Side-chain replacements in a minibinder against the CHASE domain of histidine kinase 2

The target is the CHASE domain of Arabidopsis thaliana histidine kinase 2: IPSAIDQRTFEEYTERTNFERPLTSGVAYALKVPHSEREKFEKEHGWAIKKMETEDQTVVQDCVPENFDPAPIQDEYAPVIFAQETVSHIVSVDMMSGEEDRENILRARASGKGVLTSPFKLLKSNHLGVVLTFAVYDTSLPPDATEEQRVEATIGYLGASYDMPSLVEKLLHQLASKQTIAVDVYDTTNTSGLIKMYGSEIGDISEQHISSLDFGDPSRNHEMH

The starting minibinder is: RFMLRMRIAKSTTIEEAEELLEELEEYVEEHGGMSQAIAREAAKFIKKWLKKQKKKKAAEEKQ

Modelled complex:
């Protein structure tokens, strides 16, 4: 029976991921934990699965999971069990805490595609990190694998954090305010369509330029052992 | 994967573009990640546009 990814395997994967995706600011791995296994899991790890707290704006948040409430009862959870130093504060936090994140992750694992999920503050920069989440399967799946095959094969979730939404948005805002250059950003993951993520209006144009930035890899094609 | 579409306004003066290029080049030196990549591409685009505009201005002055 395949087991969860261990610390050494996670470290090897994150080294390879950083080499292949130099824009990644932090990587975390969460385990798939059904509710029937929650009590055993928590005893083995020595901590409760936590709900991500976003509510109390009157308290300065240092992102200390010990202060978070336990996750409410759900049919399954995605607690973070390994994390790079930049995001190590989120160990124990359920990546499926929010209803929107939960729905997006469930669709992502069924499809084999990545999804954006709730951001976390990065420890070293204290900047907000954008999180791209992928399901991790215990076997290679064909591109036409069924939803049920993908769900059954899921052992965990890999979250890759990018320190870019606030800096990118600030840069794009500064450029737009000058009314000299407009920068539009499109997500090209879906080859049948372009999803515009950022854009600005500009008057009559002199010239335009199109270029590609290669982020967000395709679904994992190799087994993790 | 992302695609960038960059457009520069007809109303842009050479002086405005040179100022923006300097700001972008400083940004590239001080930052990393996706924002650095976007700034680098914008700087490349503006440099190319400036070269064309300076040639055009020089040709007009000879007439």
């Amino acid at each position: 029976i395949p087991s969860a990814i261990d610390q050494r395997t996670f470290e090897e994967y994150t080294e390879r991921t950083n080499f292949e995706r130099p824009l990644t600011s932090g990587v975390a791995y969460a385990l798939k934990v059904p509710h029937s296994e929650r009590e055993k899991f928590e005893k083995e790890h020595g901590w409760a699965i936590k709900k991500m707290e976003t509510e109390d704006q009157t308290v300065v948040q240092d992102c200390v999971p010990e202060n978070f409430d336990p996750a409410p009862i759900q049919d399954e959870y995605a607690p973070v069990i390994f994390a790079q130093e930049t995001v190590s504060h989120i160990v124990s936090v359920d990546m499926m805490s929010g209803e929107e994140d939960r729905e997006n992750i469930l669709r992502a694992r069924a499809s084999g595609k990545g999804v954006l999920t709730s951001p976390f503050k990065l420890l070293k920069s204290n900047h907000l990190g954008v999180v791209l989440t992928f399901a991790v399967y215990d076997t290679s799946l064909p591109p036409d694998a069924t939803e049920e095959q993908r769900v059954e094969a899921t052992i965990g979730y890999l979250g890759a954090s990018y320190d870019m939404p606030s800096l990118v948005e600030k840069l794009l805002h500064q450029l737009a305010s000058k009314q000299t250059i407009a920068v539009d950003v499109y997500d090209t993951t879906n080859t049948s369509g372009l999803i515009k993520m950022y854009g600005s209006e500009i008057g009559d144009i002199s010239e335009q330029h199109i270029s590609s930035l290669d982020f967000g890899d395709p679904s994992r094609n190799h087994e993790m052992h | 994967r992302f695609m960038l579409r960059m457009r520069i306004a007809k109303s842009t003066t050479i002086e405005e573009a040179e100022e923006l290029l300097e700001e972008l080049e400083e940004y590239v030196e001080e930052h990393g990640g996706m924002s650095q990549a976007i700034a680098r591409e914008a700087a490349k685009f503006i440099k190319k546009w400036l070269k064309k505009q300076k040639k055009k201005k020089a040709a007009e002055e000879k007439q």

All structures and binding outcomes described here are computed, and none has been measured.

The first variant combines M34L, A37Y and F45I, and its predicted affinity is probably lower than that of the starting design, which stays the parent sequence. All three sit in the binder's second helix. L34 trades target M164 and V168 for L116 and Y162, Y37 adds a hydrogen bond to the backbone of target S212, and I45 no longer reaches target I181. The lost hydrophobic packing may outweigh the gains.

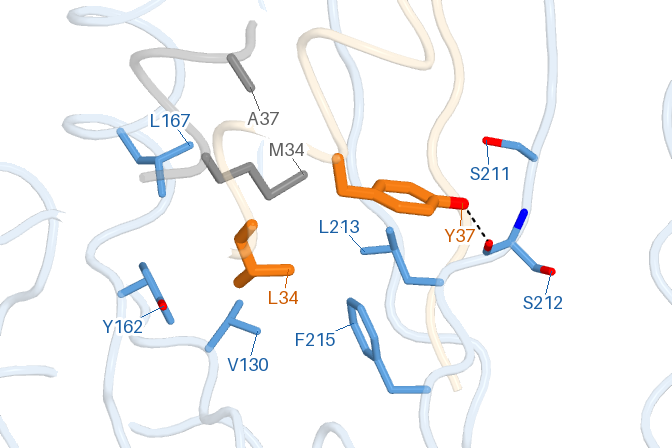
Binder M34L and A37Y are shown with old side chains in gray, new ones in orange, and target residues, including Y162, S212 and F215, in blue. In every panel, a dashed line is a polar contact in that particular model; the text goes by what most predictions agree on, which may be fewer bonds.

Together, G33F, F45Q and W49N are predicted to diminish binding. In the parent sequence, loop residue G33 has no lasting target contact, while F45 and W49 cover target I181 and S206 to H209. The variant cannot be placed reliably, so it is only an inference that smaller amides cover this patch less well than rings.

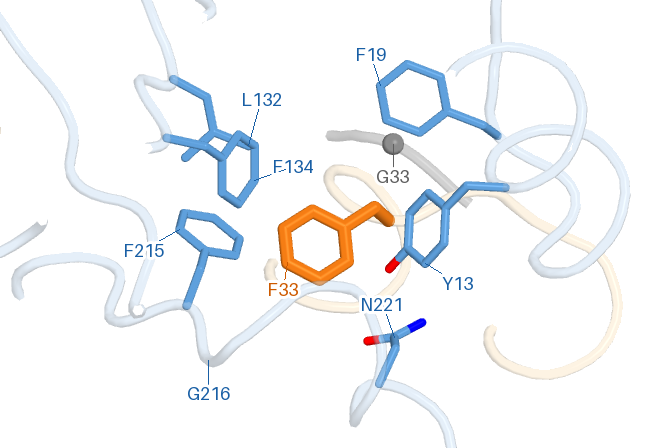
G33F is shown with target F19, L132 and F215, the old binder overlaid on the new pose.

W49K alone is predicted to be damaging. The tryptophan hydrogen-bonds to target S206 and lies against E207. Lysine could in principle pair with that glutamate, but no dependable binding geometry emerges, suggesting that the broad indole offers something a flexible positive charge cannot.

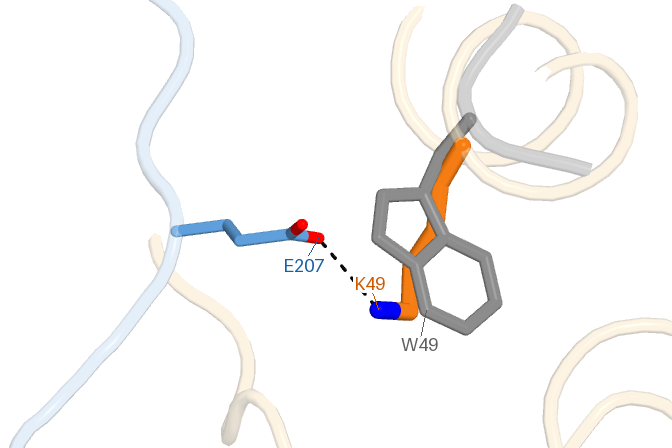
W49K is shown with target E207, the old binder overlaid on the new pose.

F2Y, in the binder's strand, is predicted to be tolerated. Tyrosine keeps the contacts with target V185, D187 and M197 and the backbone hydrogen bond to L213, while exchanging F215 for L116. The site seems to accommodate the hydroxyl without benefiting, and the parent sequence keeps F2.

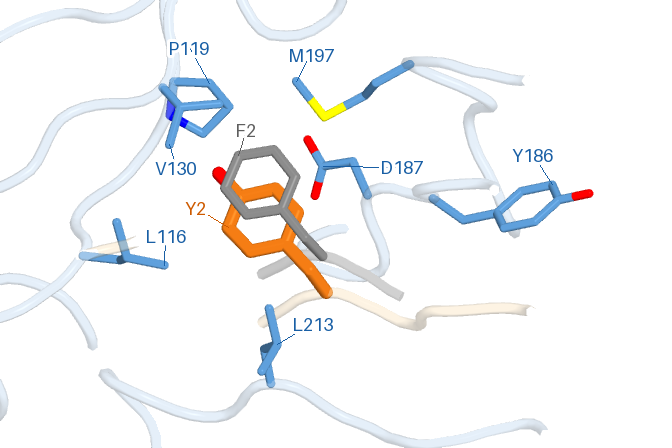
F2Y is shown with target L116, D187 and M197, the old binder overlaid on the new pose.

With T12Y, Y27W and S35L, predicted affinity is lower. The original residues touch target T180, L171 and the L167/V168 pair, respectively. Each replacement adds bulk, so crowding is plausible, but the modelled complex is too uncertain to single out one position.

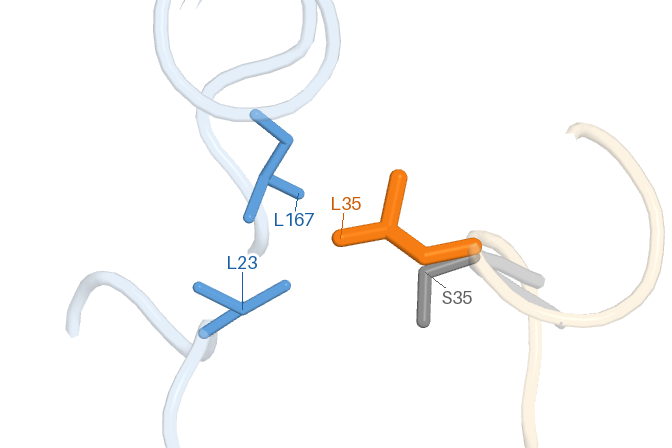
S35L is shown with target L23 and L167, the old binder overlaid on the new pose.

R5F leaves predicted affinity about the same and is not kept. This strand position retains its backbone hydrogen bond with target D184 and its contact with I210, and the ring rests against target Q208 where arginine made a hydrogen bond. Backbone pairing may matter more here than charge.

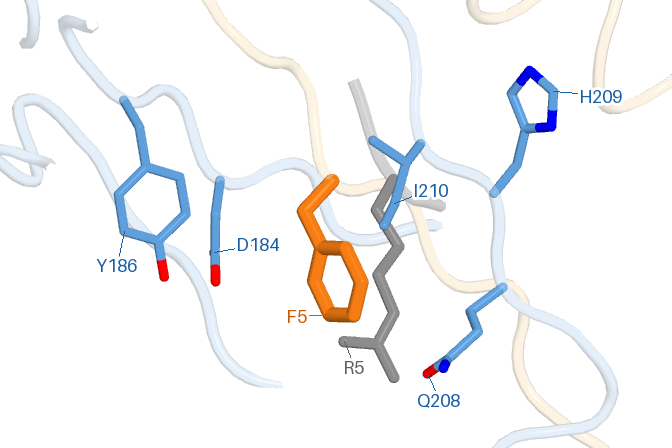
R5F appears beside target D184, Q208 and I210.

R1G, at the binder's N-terminus, is predicted to boost binding and enters the parent sequence. Both residues hydrogen-bond to target T188 through their backbone, so the arginine side chain appears dispensable. The unchanged contacts do not explain why glycine does better.

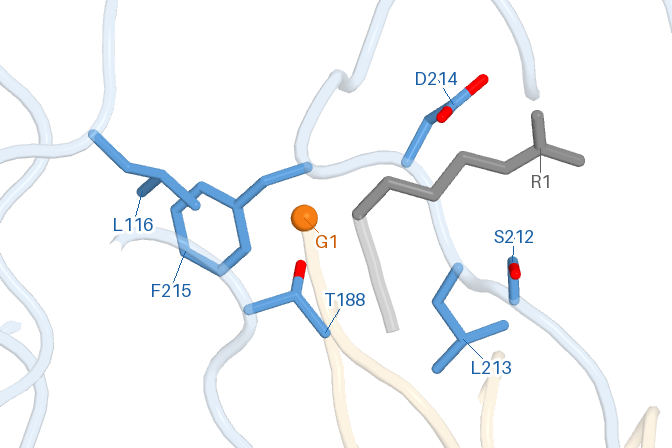
R1G is drawn with target T188, L213 and D214.

The combination of E19Y, F45H and I46M is predicted to be damaging. Binder position 19, in the first helix, makes no persistent contact either way, and M46 meets target I181 more fully than isoleucine does. H45, however, keeps only target H209, giving up I181, E207 and Q208. The smaller, more polar ring is the likeliest cause, though it is not tested alone.

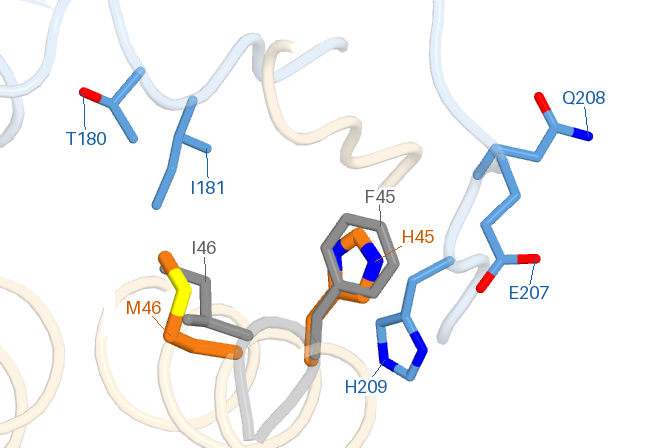
F45H and I46M appear with target I181 and E207 to H209.

Introducing L4Q, R5V and T12L makes predicted affinity far lower, and the binder has no well-defined placement. In the parent sequence, L4 lies against target V185 and L213, R5 against D184 and I210, and T12 against T180. A polar glutamine would plausibly suit the hydrophobic site of L4 poorly, but the other replacements may share the cost.

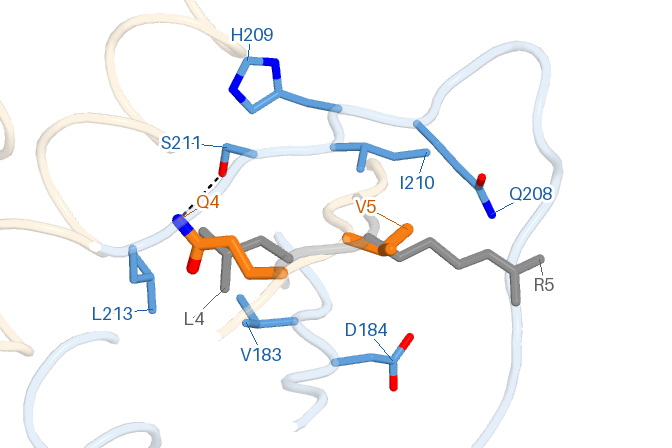
L4Q and R5V are drawn with target D184, I210 and L213.

E19K, Y27F and K47R are together predicted to be advantageous, and all three are carried forward. In the first helix, K19 grazes target A176, and F27, lacking the hydroxyl, keeps target L171 and adds Q174. R47, like the lysine before it, has no regular partner on the target. The backbones of binder M34 and S35 also gain hydrogen bonds to target E20, so the benefit may come partly from a shift in how the helices sit.

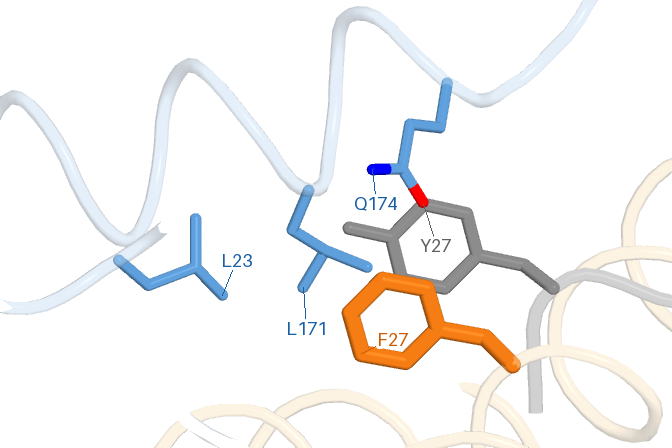
Y27F is shown with target L23, L171 and Q174.

A variant carrying F2W, L4V and M34A is predicted to diminish binding. V4 keeps the leucine's partners, while W2 gains target F215 but loses L116, D187 and M197. Binder M34 spans target Y162, M164, L167 and F215, whereas alanine reaches only F215, and the hydrogen bonds to target E20 disappear. Uncovering this hydrophobic patch probably contributes.

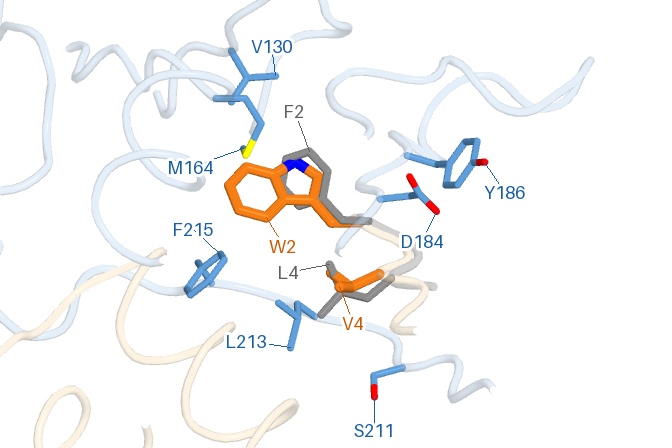
F2W and L4V appear with target V130, M164, L213 and F215.

With F2L, E16V and A42M, predicted affinity is higher, and this variant becomes the parent sequence. L2 retains target L116, V185 and D187 and adds packing against L213, while giving up V130, M164 and M197. V16 only brushes target S177 and T180. In the second helix, A42 scarcely reaches target I181, whereas methionine settles against both I181 and V183. Filling that hydrophobic space is an attractive explanation, although the three effects cannot be separated.

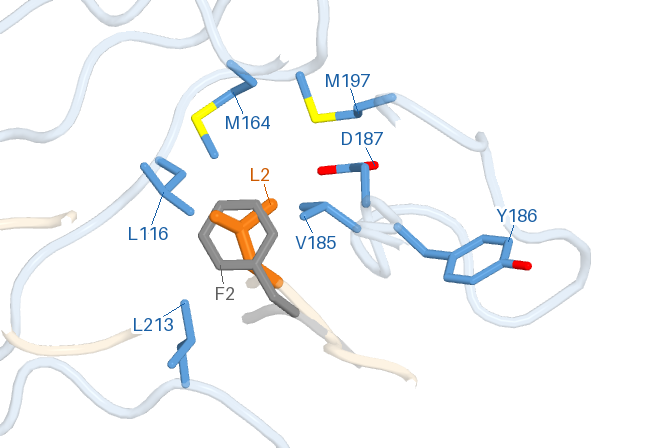
F2L is drawn among target L116, V185, D187 and L213.

M6I, V16E and I46V are jointly predicted to be tolerated, with no clear gain, so the parent sequence stands. I6 keeps the backbone pairing with target H209 but moves its side-chain contact to I181, from which the shorter V46 withdraws. The restored E16 touches target T180. Gains and losses around target I181 may cancel.

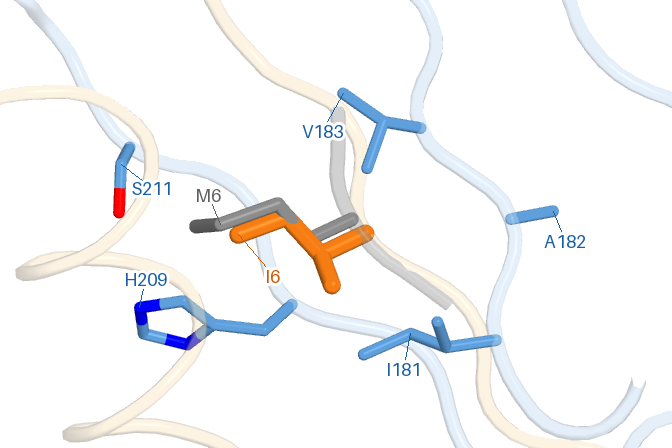
M6I appears with target I181, V183 and H209.

The set R7K, I8Y and T12Y is predicted to diminish binding greatly. Binder R7 forms a salt bridge with target D184, hydrogen-bonds to the S200 backbone and lies along I202, I205 and Q208. Binder I8 and T12 both touch target T180, and I8 also meets E207. No trustworthy pose is found for the variant. Lysine may fail to reproduce the guanidinium's network, or the tyrosines may crowd the end of the strand.

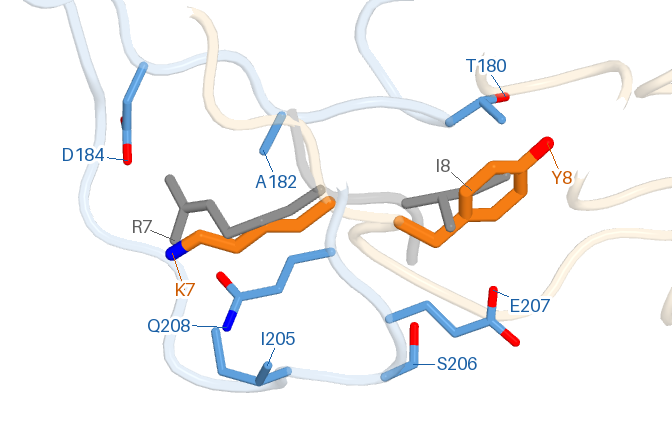
R7K and I8Y are shown with target T180, D184, I205 and E207.

S35M makes little difference to predicted affinity and is not adopted. Serine touches target F19 and hydrogen-bonds to E20, while methionine instead reaches L167, K170 and L171 on a target helix. Polar contacts seem to be exchanged for nonpolar packing of similar worth.

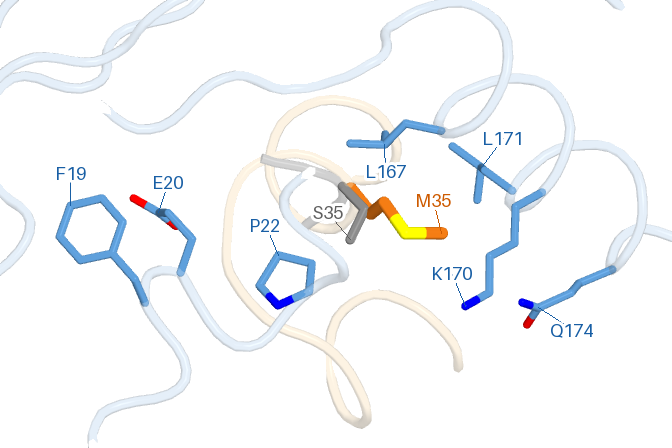
S35M is drawn with target F19, E20, L167, K170 and L171.

M42Y is predicted to be tolerated, and the parent sequence is unchanged. Tyrosine preserves the packing against target I181 and V183 and adds contact with A182, including a hydrogen bond to its backbone. The binder's strand loses contacts with target Y186 and I202, which may offset the addition.

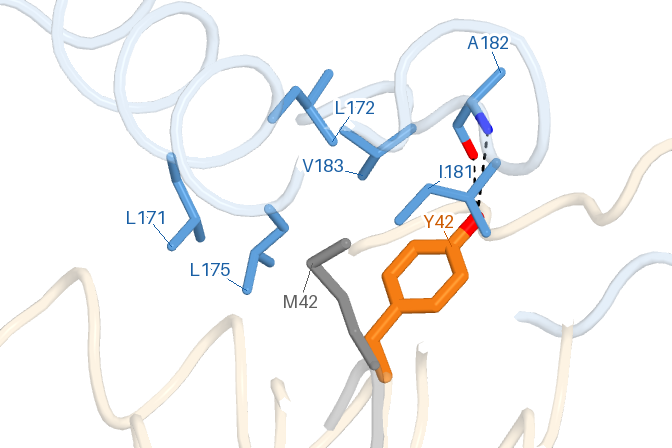
M42Y appears with target I181, A182 and V183.

The best design overall carries R1G, F2L, E16V, E19K, Y27F, A42M and K47R. Its predicted affinity is far higher than that of the starting design, and its interface is modelled with moderate confidence.

Its sequence is: GLMLRMRIAKSTTIEVAEKLLEELEEFVEEHGGMSQAIAREMAKFIRKWLKKQKKKKAAEEKQ

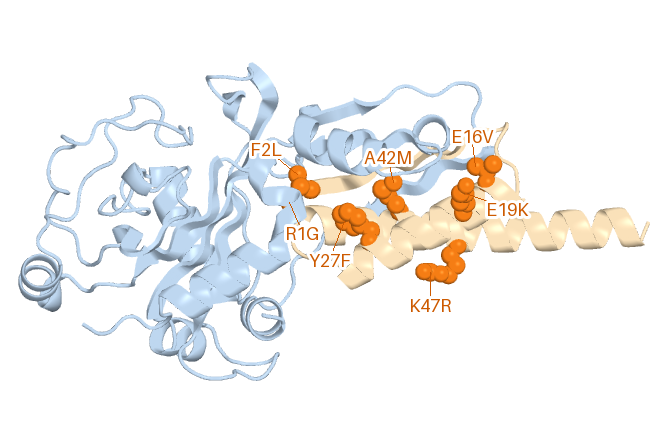
The whole final complex is shown with the target in pale blue, the binder in pale orange and the side chains that differ from the start as orange spheres.

The predictions favor a binder whose N-terminal strand pairs through its backbone with two target segments, T180 to T188 and D204 to L213. Along that strand, they favor glycine over arginine at position 1, leucines at 2 and 4 against target V185 and L213, and arginine at 7 to link target D184 and S200. Binder positions 5 and 6 appear more permissive.

From the binder's helices, the favored arrangement puts phenylalanine at 27 against target L171, methionine at 34 across target M164 and F215, and methionine or tyrosine at 42 against target I181 and V183. The aromatic binder residues F45 and W49 cover target S206 to H209, while binder position 35 accepts either serine or methionine.

The clearest replacement to avoid is W49K, which is predicted to be damaging on its own. The predictions also argue against a polar residue at binder position 4, shortening M34, replacing F45, changing R7 and I8, or enlarging T12, although each of those cautions rests on variants with several replacements at once.